# A nanobody against a DUF4443 domain: reading the interface through mutations

A protein surface built largely from loops poses a double problem: a binder must cover exposed hydrophobic side chains while providing partners for the polar backbone groups between them. The site considered here, on a DUF4443 domain-containing protein from Thermoplasmata, combines such loops with parts of helices and strands. Every structure and binding outcome below comes from a prediction, not from an experiment.

Target: MLILDRDVLPTNSSYTDADVAYVLIYLNSRSHVSRSELSNYLCIGEGSFRGLLSIMVDAGLVGIHRKGIYMMENGRKMYLKMGIRPVDIDIGFTLGTYNQGIKVFAAAGKIGDGMEQVKVSTAYGGVGCTTWVMKNDQIHMPPHWEFSRSNVDASEKIMDEADMHNGDVFLMCGAESPRAARVAAMMVALDLVG

Starting nanobody: QVQLQESGGGLVQAGGSLRLSCAASGNTSRIYIMGWYRQAPGKEREFVAAISRGGDTDYADSVKGRFTISRDNAKNTVYLQMNSLKPEDTAVYYCASLFTGYWGQGTQVTVSS

The predicted pose of the binder on its target:
Amino acid sequence: MLILDRDVLPTNSSYTDADVAYVLIYLNSRSHVSRSELSNYLCIGEGSFRGLLSIMVDAGLVGIHRKGIYMMENGRKMYLKMGIRPVDIDIGFTLGTYNQGIKVFAAAGKIGDGMEQVKVSTAYGGVGCTTWVMKNDQIHMPPHWEFSRSNVDASEKIMDEADMHNGDVFLMCGAESPRAARVAAMMVALDLVG
Amino acid sequence: QVQLQESGGGLVQAGGSLRLSCAASGNTSRIYIMGWYRQAPGKEREFVAAISRGGDTDYADSVKGRFTISRDNAKNTVYLQMNSLKPEDTAVYYCASLFTGYWGQGTQVTVSS
Repeated sequence: MLILDRDVLPTNSSYTDADVAYVLIYLNSRSHVSRSELSNYLCIGEGSFRGLLSIMVDAGLVGIHRKGIYMMENGRKMYLKMGIRPVDIDIGFTLGTYNQGIKVFAAAGKIGDGMEQVKVSTAYGGVGCTTWVMKNDQIHMPPHWEFSRSNVDASEKIMDEADMHNGDVFLMCGAESPRAARVAAMMVALDLVG
Repeated sequence: QVQLQESGGGLVQAGGSLRLSCAASGNTSRIYIMGWYRQAPGKEREFVAAISRGGDTDYADSVKGRFTISRDNAKNTVYLQMNSLKPEDTAVYYCASLFTGYWGQGTQVTVSS
């Protein structure tokens, strides 16, 4: 978990550490971003976004300027430590009406048979989580499946579009709304990076 | 919604064979990989075998050469042929749609010496 403690969140808050991660990722390539642009990107209401923003400011992750919201040094350090990149790849194997792909840097050693990823996804509104691992220059599915052998086109798309290197993980979570897919995928990724 | 139902478990002597079946029903259009896990008393659930819709298979090292997984796509059913059974194969066997939250209720396999 990044910074949000369930004991300190508002009872009916609509945001999680997934949203913290998405804000940092979104700001990484941008200098200043308006409140409305970020709230639209997260797909949460303005009131919920103000609550999230207040927490992130108090934690020193982001700052507010008349030109918009920007990432501060501690936010950049957290971003770099995460090693998480959302990636939309059209490869089939989708589990829901809406799906979110995420690359997780160097996390292959934390993957067992893929069941923990499914458990985390479903706890956050997903309908499952397909897990791929880059090993020996090939894409595998846990526990032992060399996916590349019979799924060449999908494997090449994953390798290229997610910029996969040996040890990297690619996740895809499905859900019945776009926001649920995004939240589930990010929470699985955050669980992996610890 | 997907429902998974196992059948074919039972009691068998060591060296014997059993065939498990798992029928999937409901919205099966996004079930790409089905497989089997097992859990012995006091142990964690472990992977046994899986098969993709296209017929690719994977097996745990402990069952390679003795177990064969197969699939009938028309019936949405997966089979586990278990040969040369050993007492250590004794467990509740669960069917699963891999990477989803769908599980069967389990079927008991007991291998006596």

Numbering runs sequentially along each chain, not by an antibody scheme. All mutations are in the nanobody, and each step is compared with the current lead, initially the starting design. Mutations come in pairs, so explanations are inferences.

The starting nanobody's CDR1 loop meets target Phe93, Leu95 and Gly96, and reaches Met141 and Trp145. CDR2 lies against target His144 and Trp145, CDR3 meets the strand bearing Cys129, and the framework covers Met115 and Pro143.

## Step 1: Asp58 to His, Phe99 to Gln

Asp58, in CDR2, lies against target His144 and Trp145, hydrogen-bonding to the His144 backbone. Phe99, in CDR3, contacts target Cys129, Thr130, Met141 and Pro142. The pair is predicted to bind better and becomes the current lead. His58 spans target Pro143 to Trp145, where a ring may fit more closely than a carboxylate. Gln99 retains the backbone-to-backbone bond with target Cys129, meets Leu95 and adds a hydrogen bond to Thr130.

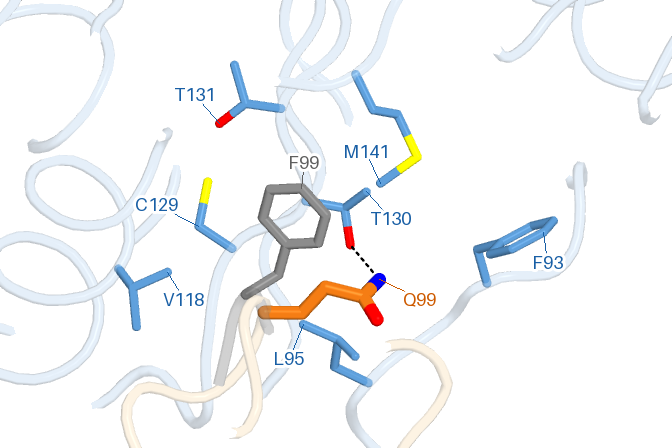
Phe99 to Gln near target Leu95, Cys129 and Thr130, with the old side chain gray, the new one orange and target residues blue. In every panel, a dashed line is a polar contact in that particular model; the text follows the consensus of the predictions, so the two can differ.

## Step 2: Asp56 to Ser, Thr100 to Tyr

CDR2's Asp56 rests on target Trp145 and hydrogen-bonds to Ser150, while CDR3's Thr100 grazes target Leu95, Val118, Val127 and Gly128. Predicted binding is worse, and the lead stands. Tyr100 gains a bond to the target's Leu95 backbone, but Ser56 loses Ser150, and nanobody Tyr32 gives up its bond to the target's Thr94 backbone. These losses may outweigh the gain.

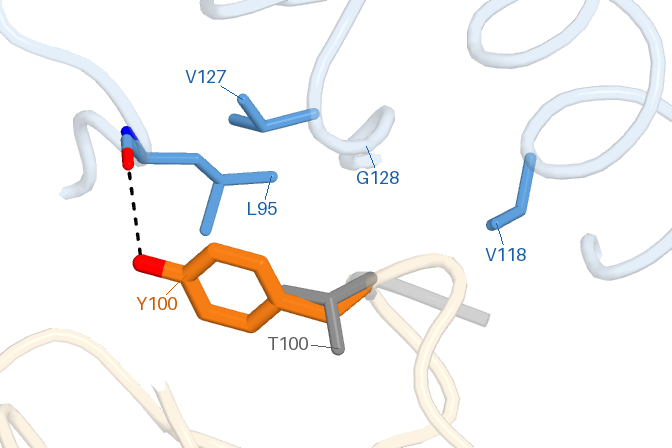
Thr100 to Tyr beside target Leu95 and Val127.

## Step 3: Tyr32 to Ser, Asp56 to Leu

Tyr32, in CDR1, covers target Phe93 and Leu95 and bonds to the Thr94 backbone; Asp56 bonds to target Ser150. This variant is predicted to bind far worse and is dropped. No reliable pose emerges, although losing both an aromatic ring and a polar anchor is a plausible cause.

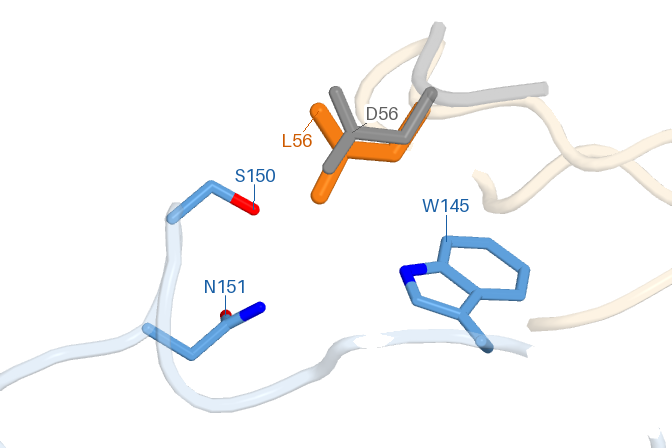
Asp56 to Leu near target Trp145 and Ser150.

## Step 4: Ile33 to Leu, Ser97 to Val

Ile33, in CDR1, nestles against target Met141 and Trp145; Ser97, in CDR3, brushes target Met115. The design is expected to bind worse, so neither mutation stays. Leu33 keeps the same partners and Val97 has no consistent one. Nanobody Tyr32 again trades target Thr94 and Leu95 for Met141, Phe147 and Asn151, possibly a less favorable arrangement.

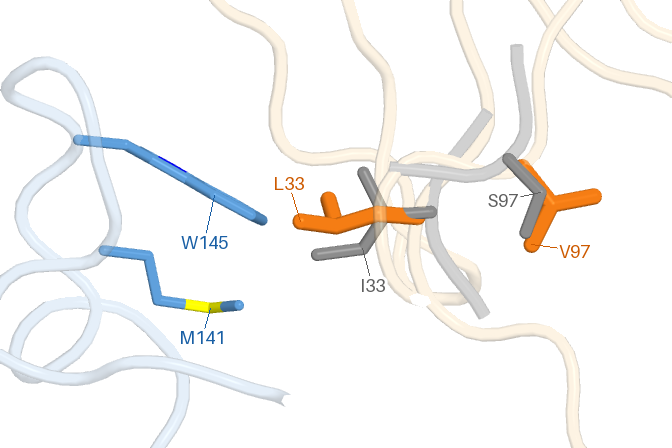
Ile33 to Leu and Ser97 to Val, with target Met141 and Trp145.

## Step 5: Ser52 to Thr, Leu98 to Phe

CDR2's Ser52 touches target Trp145, and CDR3's Leu98 skims target Met115 and Val118. Predicted binding is essentially unchanged, and the lead is retained. Thr52 still meets Trp145 and Phe98 leans on Met115, so the added bulk apparently brings little.

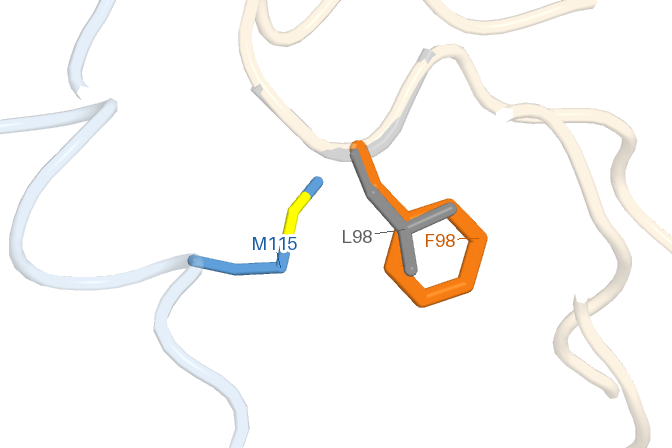
Leu98 to Phe beside target Met115.

## Step 6: Leu98 to Val, Thr100 to Asn

Both CDR3 residues make only glancing contact, Leu98 near target Met115 and Thr100 near target Leu95 and Val127. The result is predicted to bind better and takes the lead. Val98 settles against Met115, while Asn100 remains peripheral. Nanobody Gln99 exchanges its bond to target Thr130 for contact with Met141. The loop may sit more comfortably, but the contacts offer no clear explanation.

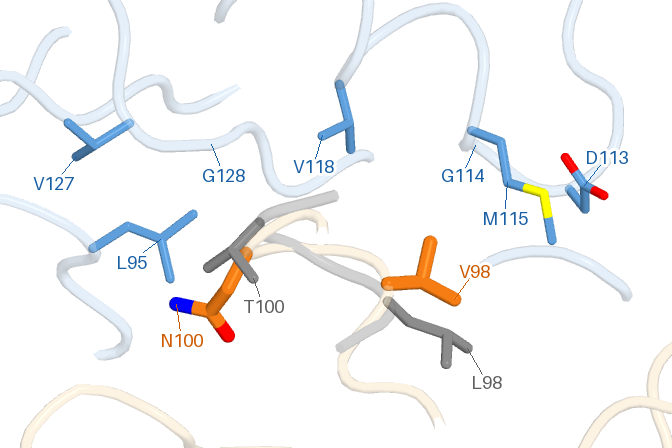
Leu98 to Val and Thr100 to Asn near target Met115, Leu95 and Val127.

## Step 7: Arg30 to Val, Asn100 to His

Arg30, in CDR1, lies along target Leu95 and Gly96 and bonds to the Gly96 backbone; Asn100 is only lightly engaged. Binding is predicted to be far worse, and the pair is discarded. His100 reaches target Leu95, but Val30 scarcely meets the loop, and nanobody Tyr32 loses its backbone bond. Valine's short, nonpolar side chain probably cannot replace arginine's reach and hydrogen-bond donors.

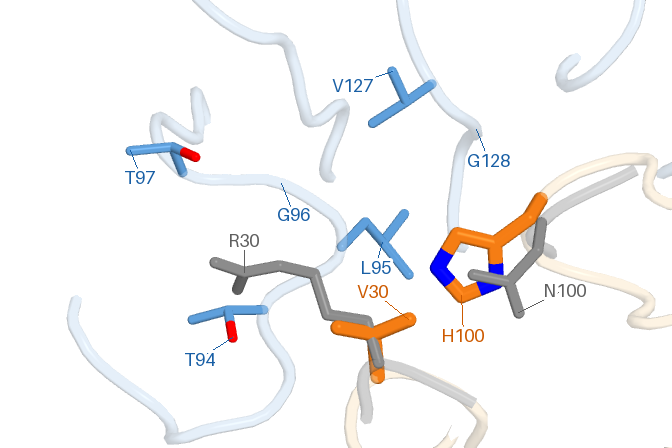
Arg30 to Val and Asn100 to His around target Leu95 and Gly96.

## Step 8: Ile51 to Glu, His58 to Trp

In CDR2, Ile51 grazes target Trp145, while His58 rests on target His144 and Trp145. This combination is predicted to bind better and is carried forward. Glu51 has no steady target partner. Trp58 offers the same two residues a broader ring, the likelier source of the gain. Nanobody Phe47 also reaches target His144, and Gln99 regains its bond to target Thr130.

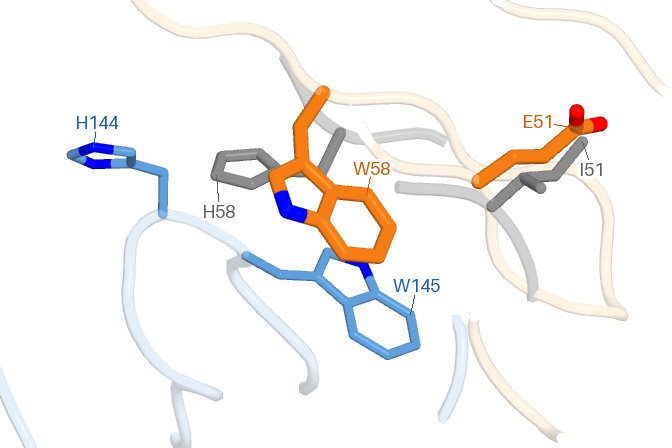
Ile51 to Glu and His58 to Trp, with target His144 and Trp145.

## Step 9: Tyr32 to Asp, Asn100 to Ser

Tyr32 spans target Phe93 to Leu95, whereas Asn100 only brushes the target. The prediction is for far worse binding, leaving the lead in place. Ser100 keeps the same faint contacts, but Asp32 hardly reaches target Phe93, and neighboring contacts with Leu95 and Trp145 disappear. A small, charged group seems poorly suited to this hydrophobic patch.

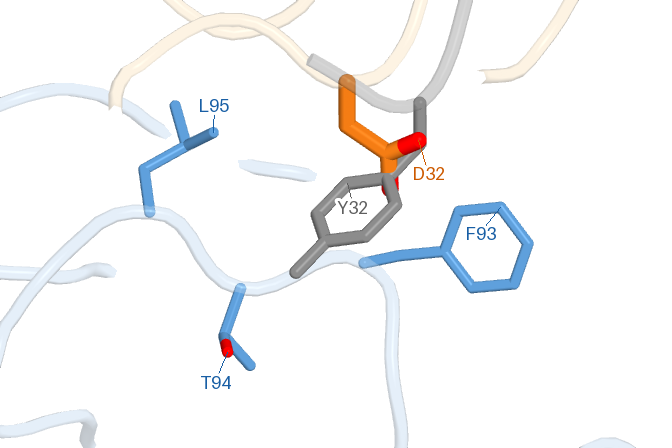
Tyr32 to Asp beside target Phe93, Thr94 and Leu95.

## Step 10: Trp58 to Asp, Gln99 to Asp

Trp58 covers target His144 and Trp145; Gln99 touches target Leu95 and bonds to Cys129 and Thr130. The variant is predicted to bind far worse and is set aside. It yields no dependable pose. Placing two carboxylates against largely uncharged surfaces may cost too much desolvation.

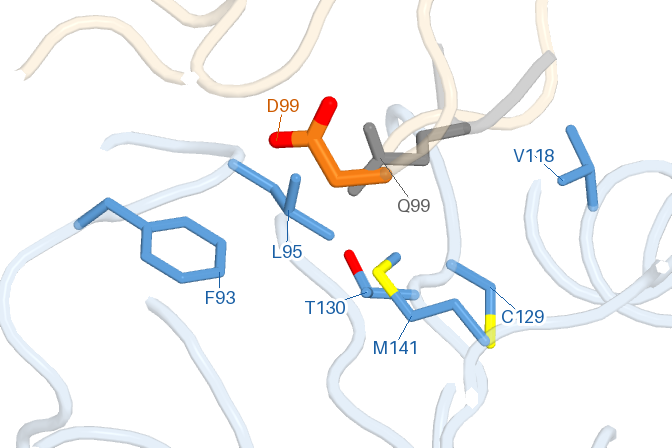
Gln99 to Asp near target Leu95, Cys129 and Thr130.

## Step 11: Ile33 to Phe, Trp58 to His

Ile33 contacts target Met141 and Trp145, and Trp58 contacts target His144 and Trp145. With better predicted binding, this design becomes the current lead. Phe33 extends to target Phe93 and Phe147, apparently filling an aromatic cluster that isoleucine and leucine only partly reach. His58 now bonds to the target's Pro143 and His144 backbones. Since step 8 moves away from histidine and also improves, the two rings cannot be ranked.

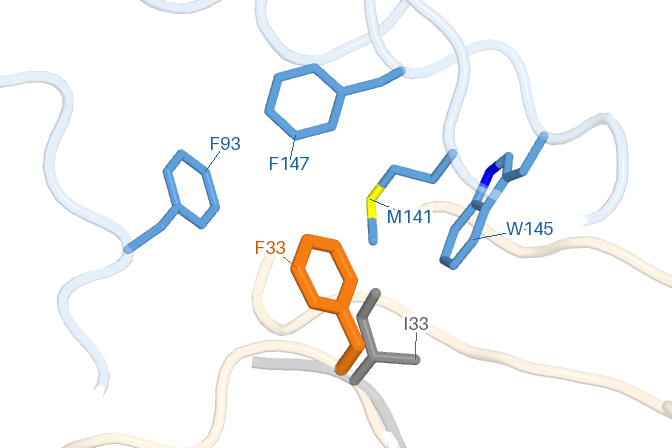
Ile33 to Phe among target Phe93, Met141, Trp145 and Phe147.

## Step 12: Tyr32 to Phe, His58 to Asp

Each residue both packs and bonds to the target backbone, Tyr32 at Thr94 and His58 at Pro143 and His144. The pair is predicted to bind worse and is not kept. Phe32, lacking the hydroxyl, retains only target Phe93. Asp58 bonds to target Trp145 and Ser150, but nanobody Asp56 loses contacts there, suggesting that the carboxylates compete.

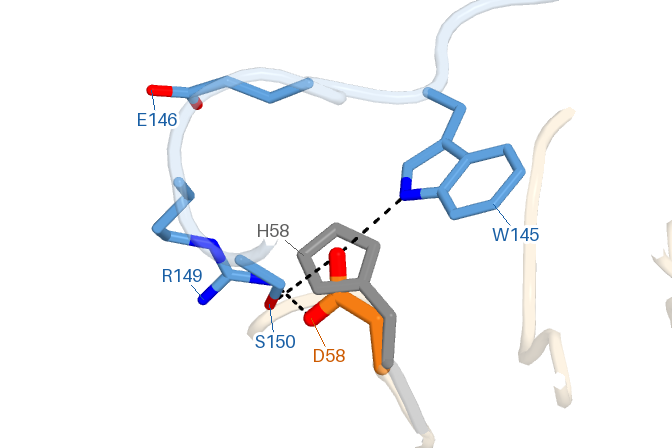
His58 to Asp near target Trp145 and Ser150, with the old binder overlaid on the new pose.

## Step 13: Phe33 to Ser, Ser52 to Val

Phe33 sits within the target's aromatic cluster, and Ser52 touches target Trp145. Far worse binding is predicted, so the lead holds. Val52 preserves its contact, but Ser33 makes no steady one, probably leaving the cluster unfilled.

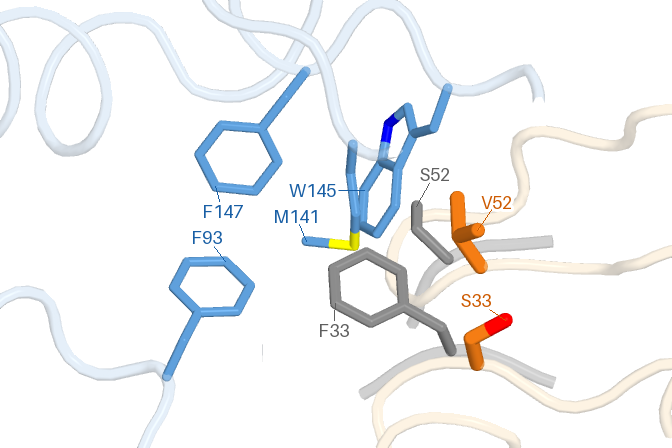
Phe33 to Ser and Ser52 to Val, with target Phe93, Met141, Trp145 and Phe147.

## Step 14: Tyr32 to Arg, Gly101 to Lys

Tyr32 lies along target Phe93 to Leu95, while CDR3's Gly101 skims target Val118. This design is expected to bind far worse and is abandoned. Lys101 reaches target Thr122. Arg32 keeps the bond to the target's Thr94 backbone but loses the packing, suggesting that the bond alone is insufficient.

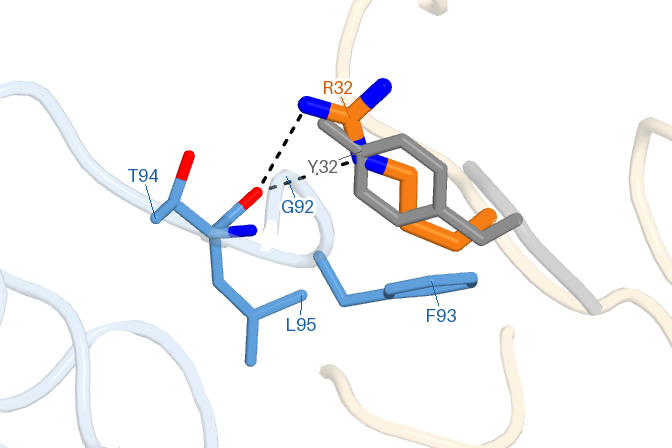
Tyr32 to Arg beside target Phe93, Thr94 and Leu95.

## Step 15: Tyr32 to Glu, Ala50 to Leu

Tyr32 grips the target loop around Thr94, and CDR2's Ala50 touches target Trp145. Predicted binding is far worse, and the lead is unchanged. Leu50 still meets Trp145, but Glu32 retains only target Phe93. Nanobody Arg30 forms a salt bridge with target Glu176 while losing bonds to Thr94 and Gly96, apparently a poor exchange.

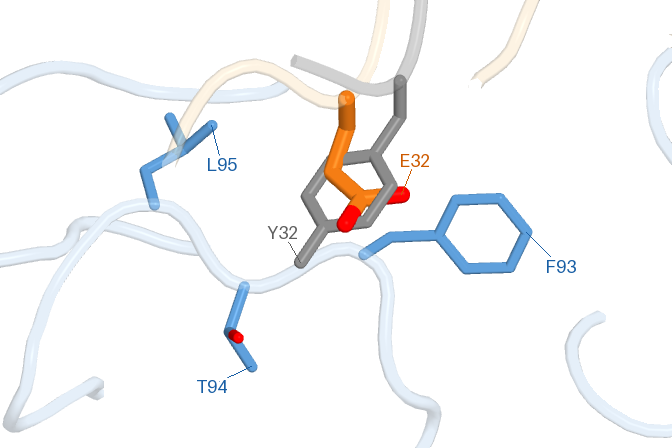
Tyr32 to Glu beside target Phe93, Thr94 and Leu95.

## Step 16: Arg30 to Lys, Phe33 to Tyr

Arg30 bonds to target Thr94 and Gly96, and Phe33 occupies the aromatic cluster. Although conservative, the mutations are predicted to bind far worse and are not adopted. Lys30 keeps a bond to the Thr94 side chain but loses the backbone bonds, while Tyr33 loses target Phe93 and Phe147. Arginine's branched donor group may be needed, and the cluster may not accommodate a hydroxyl.

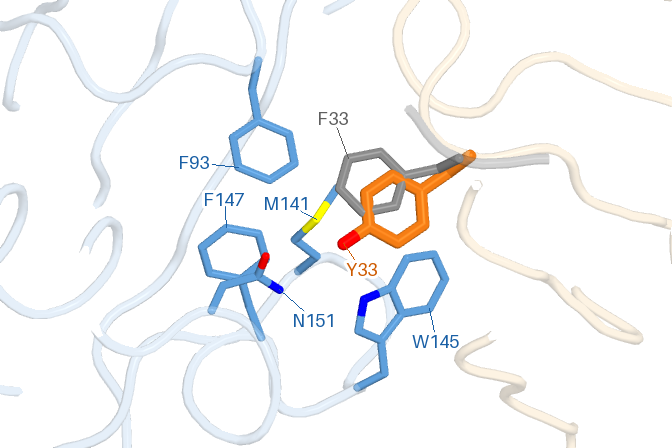
Phe33 to Tyr among target Phe93, Met141, Trp145 and Phe147.

## What the target asks of a binder

The best design is that of step 11, predicted to bind far better than the start, with a confidently modelled interface. It carries Ile33 to Phe, Ile51 to Glu, Asp58 to His, Leu98 to Val, Phe99 to Gln and Thr100 to Asn.

Final nanobody: QVQLQESGGGLVQAGGSLRLSCAASGNTSRIYFMGWYRQAPGKEREFVAAESRGGDTHYADSVKGRFTISRDNAKNTVYLQMNSLKPEDTAVYYCASVQNGYWGQGTQVTVSS

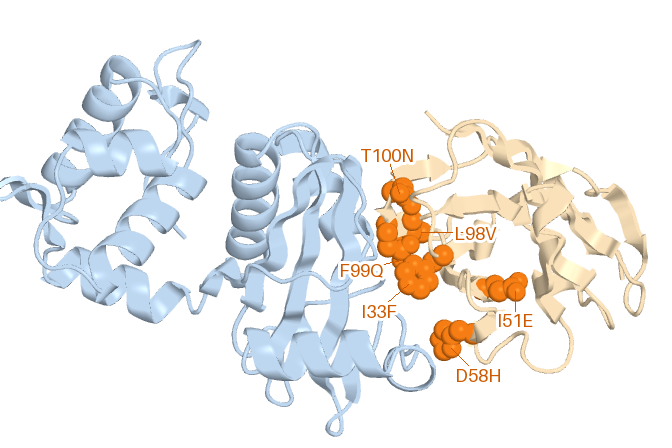
The final complex, with the target pale blue, the nanobody pale orange and the changed side chains as orange spheres.

The predictions favor a CDR1 that combines hydrophobic coverage with backbone recognition: Arg30 and Tyr32 along the target loop from Phe93 to Gly96, and Phe33 among target Phe93, Met141, Trp145 and Phe147. In CDR2, they favor a histidine or tryptophan ring at 58 against target His144 and Trp145, with Asp56 bonding to target Ser150. CDR3 does well with Gln99 pairing its backbone with target Cys129, and with Val98 joining framework Tyr37 and Trp103 on target Met115.

The predictions disfavor small or charged replacements for the rings at nanobody positions 32, 33 and 58, and show no benefit from a ring at 100. Even close substitutes at 30, 32 and 33 accompany worse predicted binding, though paired mutations leave each one's share uncertain.